Reading a nanobody interface against structural protein P5

The target is structural protein P5, from bacteria, and the sequence here may be just one domain of it. The binder is a 121-residue nanobody (VHH). Structures and outcomes alike are computed, so every statement about binding is a prediction from a modelled interface, not a measurement.

Target: MDRMPRGIRNNNPGNIRHGEDWKGLAEDQPDDAFCTFVDPQYGIRAMGRVLLNYQRRHGINTVEGIVNRWAPPVENDTGAYVAHVAQRLGVNAEEPIVVTEHLEDLVTALIVHENGVNPYDVEVIMEGCQMARV

Starting design: DVQLQESGGGSVQAGGSLTLSCTASGLISVLSYLGWYRQAPGKERELIATIFRSGIGFYKDSVQGRFIITRDNTGDNTKSTVTLQMNRLKPEDTAVYYCNTFNYLTSKRTWGQGTRVTVSS

Predicted complex (target, then binder):
């Protein structure tokens, strides 16, 4: 057993729960709560699809709105997390953005939040995000 | 379309520094990242540094701590400059250096013509 975070073990760094028929789901699903993907690019693709749909389907296009939807304040420090993501993107938390323009930065910030670490080479993040855009 | 032009290559002795520039022109708002690749004689191109829209850079282990990638995102969406500061150069850094970008709307990859860097002992 690796000491890897759960999301990293599942190739699902966004900790996406079962329910949708995502592309790239592994044949075996060893985690009862969270999806397992065949490789991390598909898990990242799923994250990208969710983030893009926040804007496309719900009109959510600010860092504040995105982070509150992605990681509702059932946890402490959603406000601090909003501030950190806004700083990373170089935008005000309440400023409208075009999500696809910031997708790699958003995904990377969320991966660190969900897992405490980003273990992925940058090419994996770039590829997963491009897969989400098509 | 986006056009890329590299500059700043040349010859330097080991331990020296060079600054490469890549000017992206055209509709640059569709570029979420730019990358620097290099190709040494007889080798395949390898990605050595990438910069996202935020300005945060990522580096291959062989250049980490020696190279610094930065991006100027100011202006009118028609021009952007990405810079690769290369410090403590080694003979194994000798290569043709290419900048590269990916248009996220068209899925089209664009390469510059390359700029030669030679590091002598």
């Amino acid at each position: 057993m690796d000491r890897m975070p759960r999301g990293i073990r599942n190739n699902n760094p966004g900790n996406i729960r079962h329910g949708e028929d995502w592309k790239g789901l592994a044949e075996d699903q060893p985690d009862d709560a969270f999806c397992t993907f065949v490789d991390p690019q598909y898990g990242i693709r799923a994250m990208g699809r969710v983030l893009l749909n926040y804007q496309r389907r719900h009109g959510i296009n600010t860092v504040e709105g995105i982070v509150n939807r992605w990681a509702p304040p059932v946890e402490n420090d959603t406000g601090a997390y909003v501030a950190h993501v806004a700083q990373r993107l170089g935008v005000n938390a309440e400023e409208p953005i075009v999500v696809t323009e910031h997708l790699e930065d958003l995904v990377t910030a969320l991966i660190v939040h969900e897992n405490g670490v980003n273990p992925y080479d940058v090419e994996v993040i770039m590829e997963g995000c491009q897969m989400a855009r098509v | 379309d986006v056009q890329l032009q590299e500059s700043g290559g040349g010859s330097v002795q080991a331990g020296g520094s060079l600054t490469l520039s890549c000017t992206a022109s055209g509709l640059i708002s569709v570029l979420s990242y730019l990358g620097w690749y290099r190709q040494a004689p007889g080798k395949e191109r390898e990605l050595i540094a990438t910069i996202f829209r935020s300005g945060i850079g990522f580096y291959k282990d062989s250049v980490q701590g020696r190279f610094i990638i930065t991006r100027d995102n100011t202006g009118d969406n028609t021009k952007s400059t990405v810079t690769l500061q290369m410090n403590r150069l080694k003979p194994e850094d000798t290569a043709v250096y290419y900048c590269n970008t990916f248009n996220y709307l068209t899925s089209k990859r664009t390469w510059g013509q390359g700029t030669r860097v030679t590091v002598s002992s």

Numbering is sequential along each chain, with no antibody scheme. The starting design sits on a mostly helical, acidic face of P5. In CDR2, F52 lies against target E104, D105, V122 and M126, R53 reaches target E101, S54 hydrogen-bonds to target D105, and I56 rests on target R88. Binder T50 and F58 cover target V122, with framework L47 nearby on target E123.

From CDR1, S32 hydrogen-bonds to target E104, and Y33 leans on target E104 and M126. From CDR3, F102 meets target Q130, while Y104 lies across target T100, E101 and R133. All edits are to the binder, and each design is built on and compared with the best one so far, which I call the reference.

Design 1. Carrying F52W, the binder is predicted to interact with the target more weakly than the reference does. Binder F52 sits in the middle of the interface, against target E104, D105, V122 and M126. With tryptophan there, the model finds no reliable binding arrangement. My guess is that the larger ring system fits poorly in a space enclosed by so many neighbours. F52 stays.

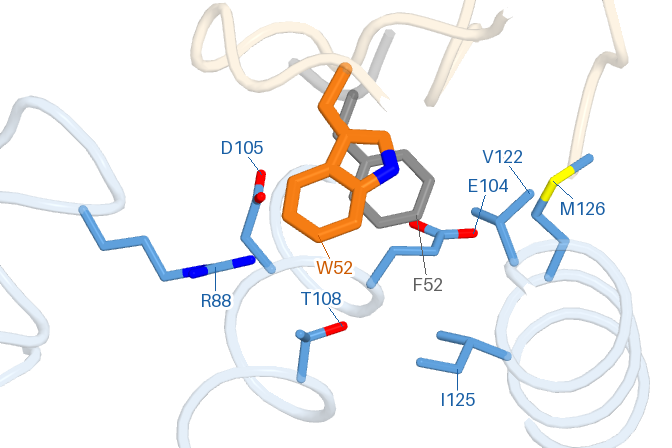
F52W laid onto the reference pose near target E104, D105, V122 and M126, with the old side chain gray, the new one orange and target residues blue. Here and below, any dashes link polar atoms that lie close in one sampled model; the text goes by what most predictions agree on, which may be fewer bonds.

Design 2. The R53K variant is predicted to bind more avidly than the reference. Binder R53 rests on target E101 and hydrogen-bonds to its backbone. K53 gives up that bond but keeps the packing, also touches target H102, and hydrogen-bonds through its own backbone to target D105. Elsewhere, binder S32 settles against target E101 and binder I56 eases off target R88. Lysine keeps a positive charge beside the acidic residues, and its slimmer tip may let CDR2 seat better. R53K joins the reference.

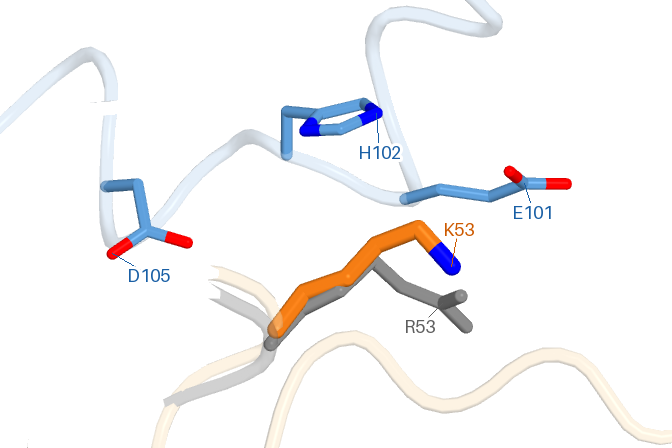
R53K with target E101, H102 and D105.

Design 3. If Y33W is made, the binder is expected to bind far better. In the current reference, binder Y33 packs only against target M126, whereas W33 spans both M126 and E104. The broader indole probably covers more of the nonpolar methionine surface while reaching the glutamate, and its ring NH offers an acidic neighbour a possible partner. Y33W is carried forward.

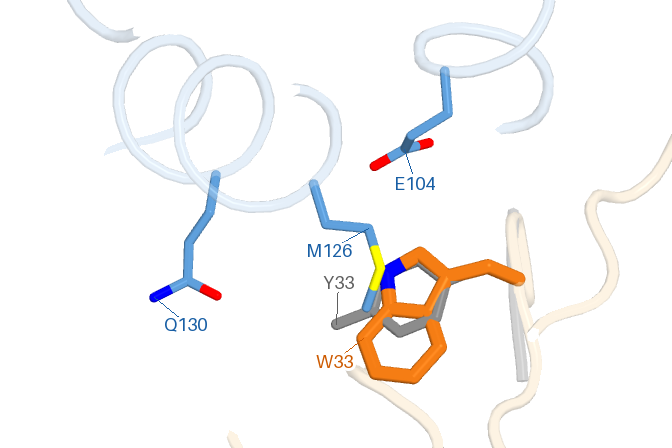
Y33W with target E104, M126 and Q130.

Design 4. Here S54K sharply lowers predicted binding. Binder S54 nestles against target L89 and hydrogen-bonds to target D105 through both its backbone and its side chain. The lysine variant has no dependable docked structure. A positive charge near an aspartate sounds attractive, but the site seems to suit a short hydroxyl at close range, which a long lysine cannot imitate. S54 stays.

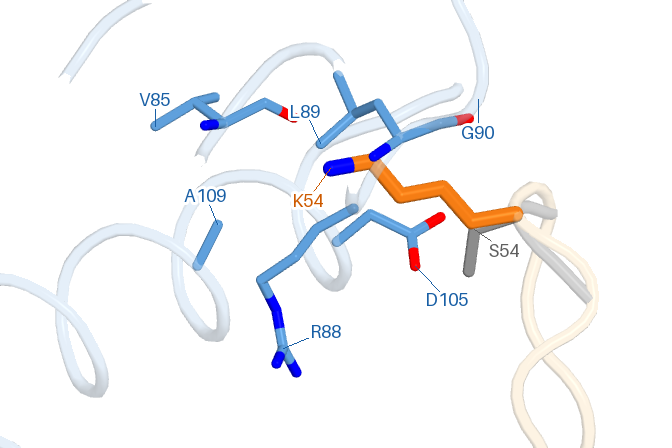
S54K placed on the reference pose, near target R88, L89 and D105.

Design 5. With L31I, the modelled interaction is weaker than that of the reference. Binder L31, in CDR1, only grazes target E101, and I31 makes no consistent contact with the target. So small a contact change does not really explain the result. Branching closer to the backbone might disturb the loop, but that is speculation. L31 stays.

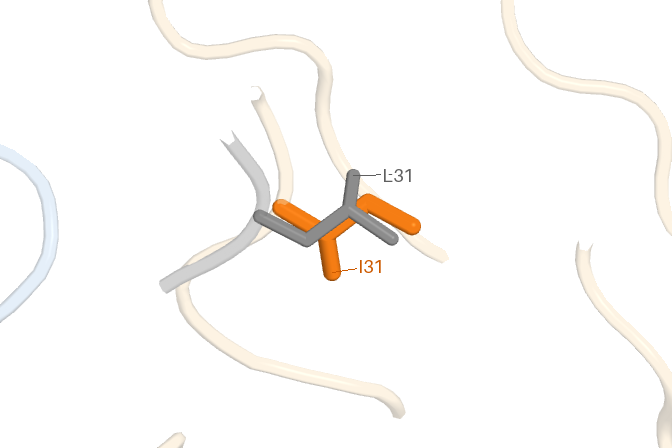
L31I, with no target residue close enough to be drawn.

Design 6. The S29Y+Y104D variant is predicted to bind much less avidly than the reference. Binder S29 hardly reaches target E101, while binder Y104 lies on target T100, E101 and R133. The variant yields no trustworthy complex. Aspartate removes the ring and would put a negative charge near target E101, so I suspect that edit, but this design cannot separate it from the added bulk at binder position 29. Neither is kept.

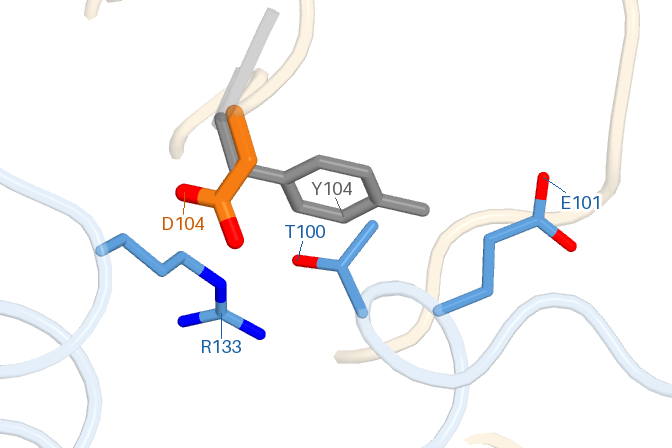
The Y104D edit laid onto the reference pose, with target T100, E101 and R133.

Design 7. Make Y104A, and the prediction is far worse binding. Alanine is too short to reproduce the tyrosine's contacts with target T100, E101 and R133, and the model no longer places the binder with confidence. Since this edit stands alone and adds no charge, it suggests that the tyrosine side chain itself helps anchor CDR3. Y104 stays.

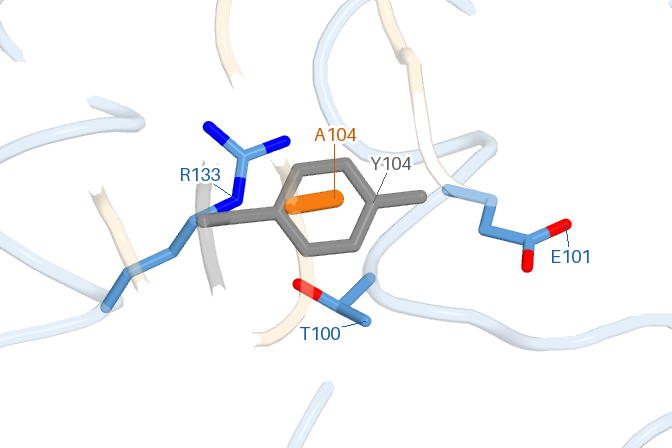
Y104A with target T100, E101 and R133.

Design 8. Here S29P+W33F greatly reduces computed binding. Binder S29 is only at the fringe of target E101, whereas binder W33 covers target E104 and M126. No convincing binding geometry emerges for the variant. Proline could constrain CDR1, and phenylalanine offers less surface than tryptophan, but the loss cannot be divided between them from this design. The reference is unchanged.

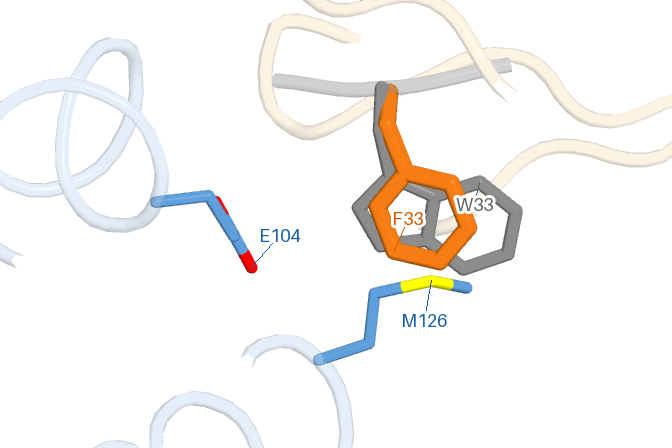
The W33F edit set on the reference pose, beside target E104 and M126.

Design 9. Carrying I56E, the binder forms a predicted interaction stronger than that of the reference. Binder I56 only brushes target R88, but E56 forms a salt bridge with it. The new carboxylate also comes close to the like charge of target D105. Apparently the pairing with arginine outweighs that repulsion, so even this acidic face has a place for a negative charge. I56E joins the reference.

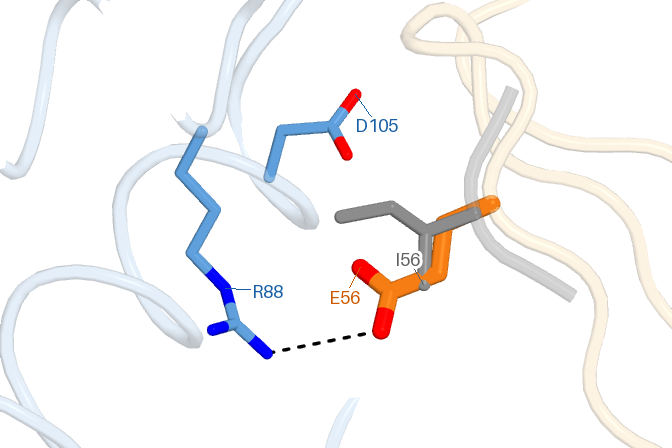
I56E with target R88 and D105.

Design 10. The T50G variant is expected to bind far less tightly than the reference. Binder T50 packs against target V122, and with glycine there the model cannot settle on a complex. Deleting the side chain probably leaves a gap next to the valine, and it may also loosen the strand leading to binder F52. T50 stays.

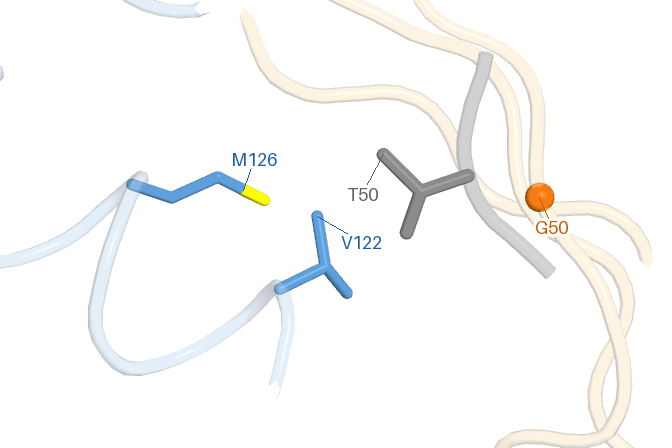
T50G with target V122 and M126.

Design 11. If W33F is made by itself, the binder is predicted to bind much worse. In this reference, binder W33 packs on target E104 and M126 and also hydrogen-bonds to E104. F33 retains only the M126 contact, and a new hydrogen bond from binder S32 to the backbone of target E101 does not compensate. Taken with the tyrosine result, this suggests that being aromatic is not enough and that reaching target E104 matters. It also shows that W33F can cause a large predicted loss without S29P. W33 stays.

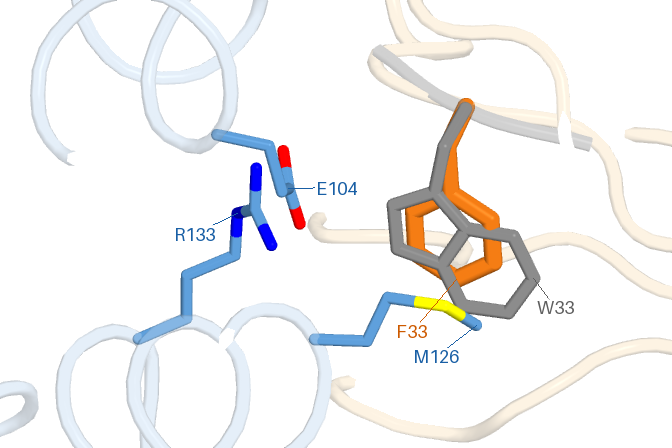
W33F with target E104, M126 and R133.

Design 12. Here S32I+F102Q causes a steep fall in predicted binding. Binder S32 touches target E101 and hydrogen-bonds to target E104 and R133, while binder F102 rests on target Q130 and R133. The model gives no credible placement for the variant. Isoleucine brings nonpolar bulk into a charged spot, and glutamine removes a flat ring from beside the arginine. Either could be responsible, and neither is kept.

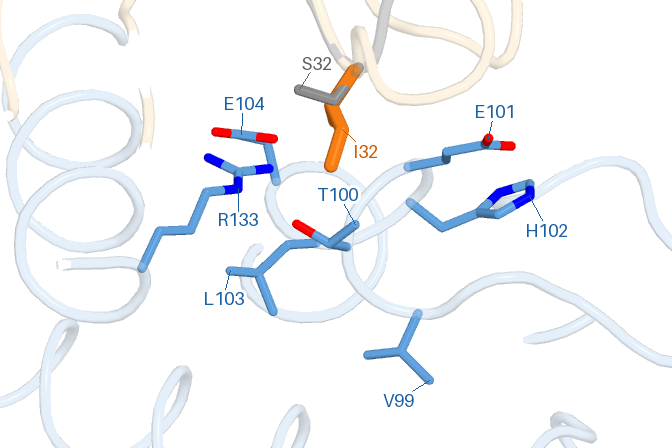
The S32I edit laid onto the reference pose, with target E101, E104 and R133 among its neighbours.

Design 13. With Y104F, the computed interaction is far weaker than that of the reference. Binder Y104 here lies against target T100 and E101 and hydrogen-bonds to E101. Phenylalanine lacks only the hydroxyl, yet the model loses any reliable docking. The hydroxyl therefore seems to matter as well as the ring, although its hydrogen bond does not appear in every reference structure. Y104 stays.

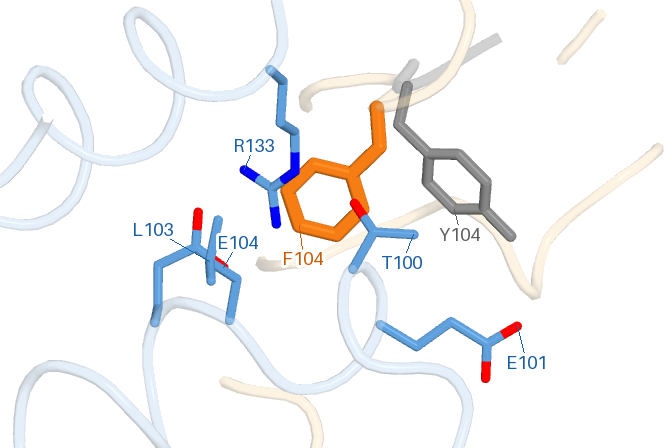
Y104F placed on the reference pose, near target T100, E101 and R133.

Design 14. The F102H+S107N variant is predicted to bind more avidly than the reference. Binder F102 contacts target Q130 and R133, and its replacement, H102, keeps only R133. Binder S107 scarcely touches target V134, whereas N107 packs against target Q130 and R133 and hydrogen-bonds with Q130, involving the backbone of both residues. Elsewhere, binder F52 gains packing on target I125 and M126, while binder S32 loses its contacts with target E101, E104 and R133. The asparagine's new polar contacts are a plausible source of the gain, but neither edit is tested alone. Both are carried forward.

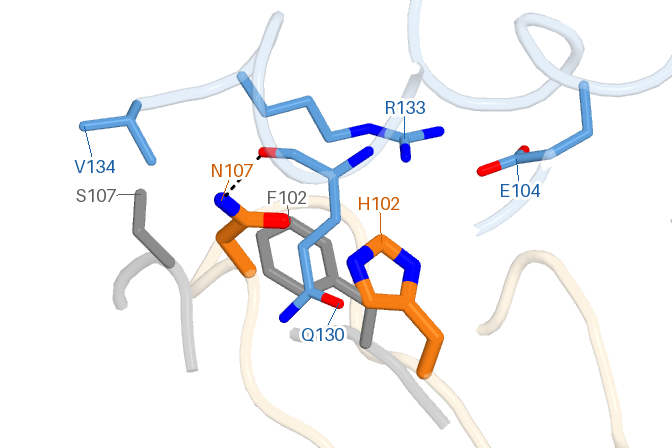
F102H+S107N with target Q130, R133 and V134.

Design 15. If Y104H is made, the binder is expected to bind far worse. Binder Y104 spans target T100, E101 and R133, while H104 keeps the first two and loses the arginine. The whole binder shifts, so that its F52 comes off target I125 and M126 and its N107 loses the backbone hydrogen bond to target Q130. A shorter polar ring seems unable to hold the position that tyrosine does, with effects across the interface. Y104 stays.

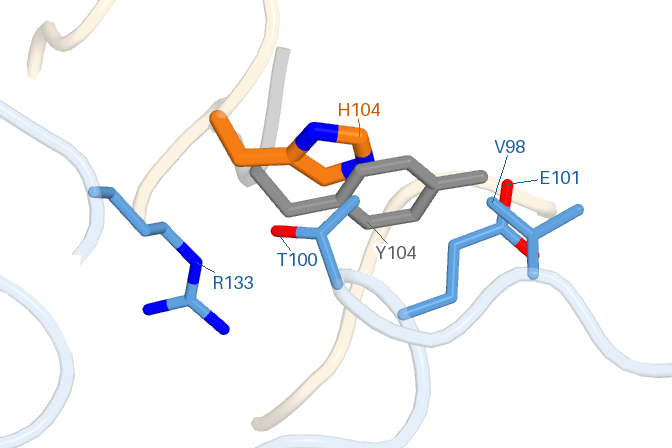
Y104H with target V98, T100, E101 and R133.

Design 16. Here Y104L lowers expected binding by a wide margin. In place of the tyrosine's contacts with target T100, E101 and R133, there is no well-defined complex. Leucine supplies nonpolar bulk but neither a flat ring nor a polar tip, and the results at this position together suggest that both are needed, at tyrosine's length. The reference is unchanged.

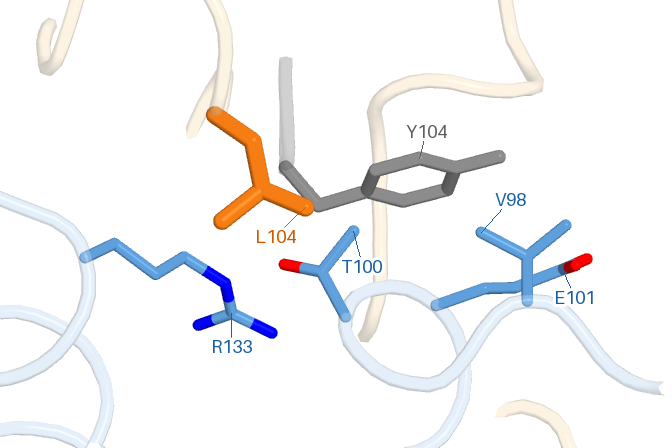
Y104L laid onto the reference pose, with target V98, T100, E101 and R133.

The best overall is design 14, which carries Y33W+R53K+I56E+F102H+S107N. It is predicted to bind far better than the starting design, and its interface is modelled with confidence.

Final design: DVQLQESGGGSVQAGGSLTLSCTASGLISVLSWLGWYRQAPGKERELIATIFKSGEGFYKDSVQGRFIITRDNTGDNTKSTVTLQMNRLKPEDTAVYYCNTHNYLTNKRTWGQGTRVTVSS

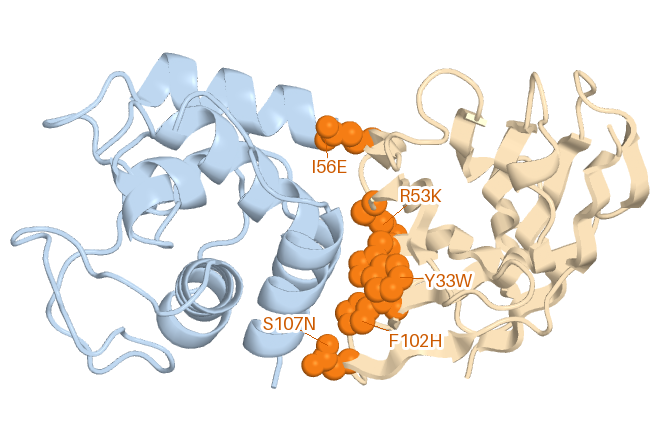
The whole final complex, with the target pale blue, the binder pale orange and side chains that differ from the start as orange spheres.

So what does P5 want from a binder? The predictions favor a closely fitted core over target E104, V122, I125 and M126. That means the broad indole of binder W33, a phenyl ring at F52 and a side chain at T50 to meet the valine. Binder L47 and F58 add packing, though neither is tested. At target T100, E101 and R133, the predictions favor tyrosine at binder position 104 over every replacement tried.

Around that core, they favor polar groups matched to individual target residues. In the final model, binder K53 forms a salt bridge with target E101, the small S54 hydrogen-bonds to target D105, and E56 pairs with target R88. Binder H102 and N107, supported only as a pair, cover target Q130 and R133, and binder R109 also hydrogen-bonds to Q130.

The changes to avoid, on these predictions, are tryptophan at binder position 52, lysine at 54, glycine at 50, a smaller ring at 33 and giving up the tyrosine at 104. Even swaps that look conservative, such as L31I and Y104F, deserve caution on this surface.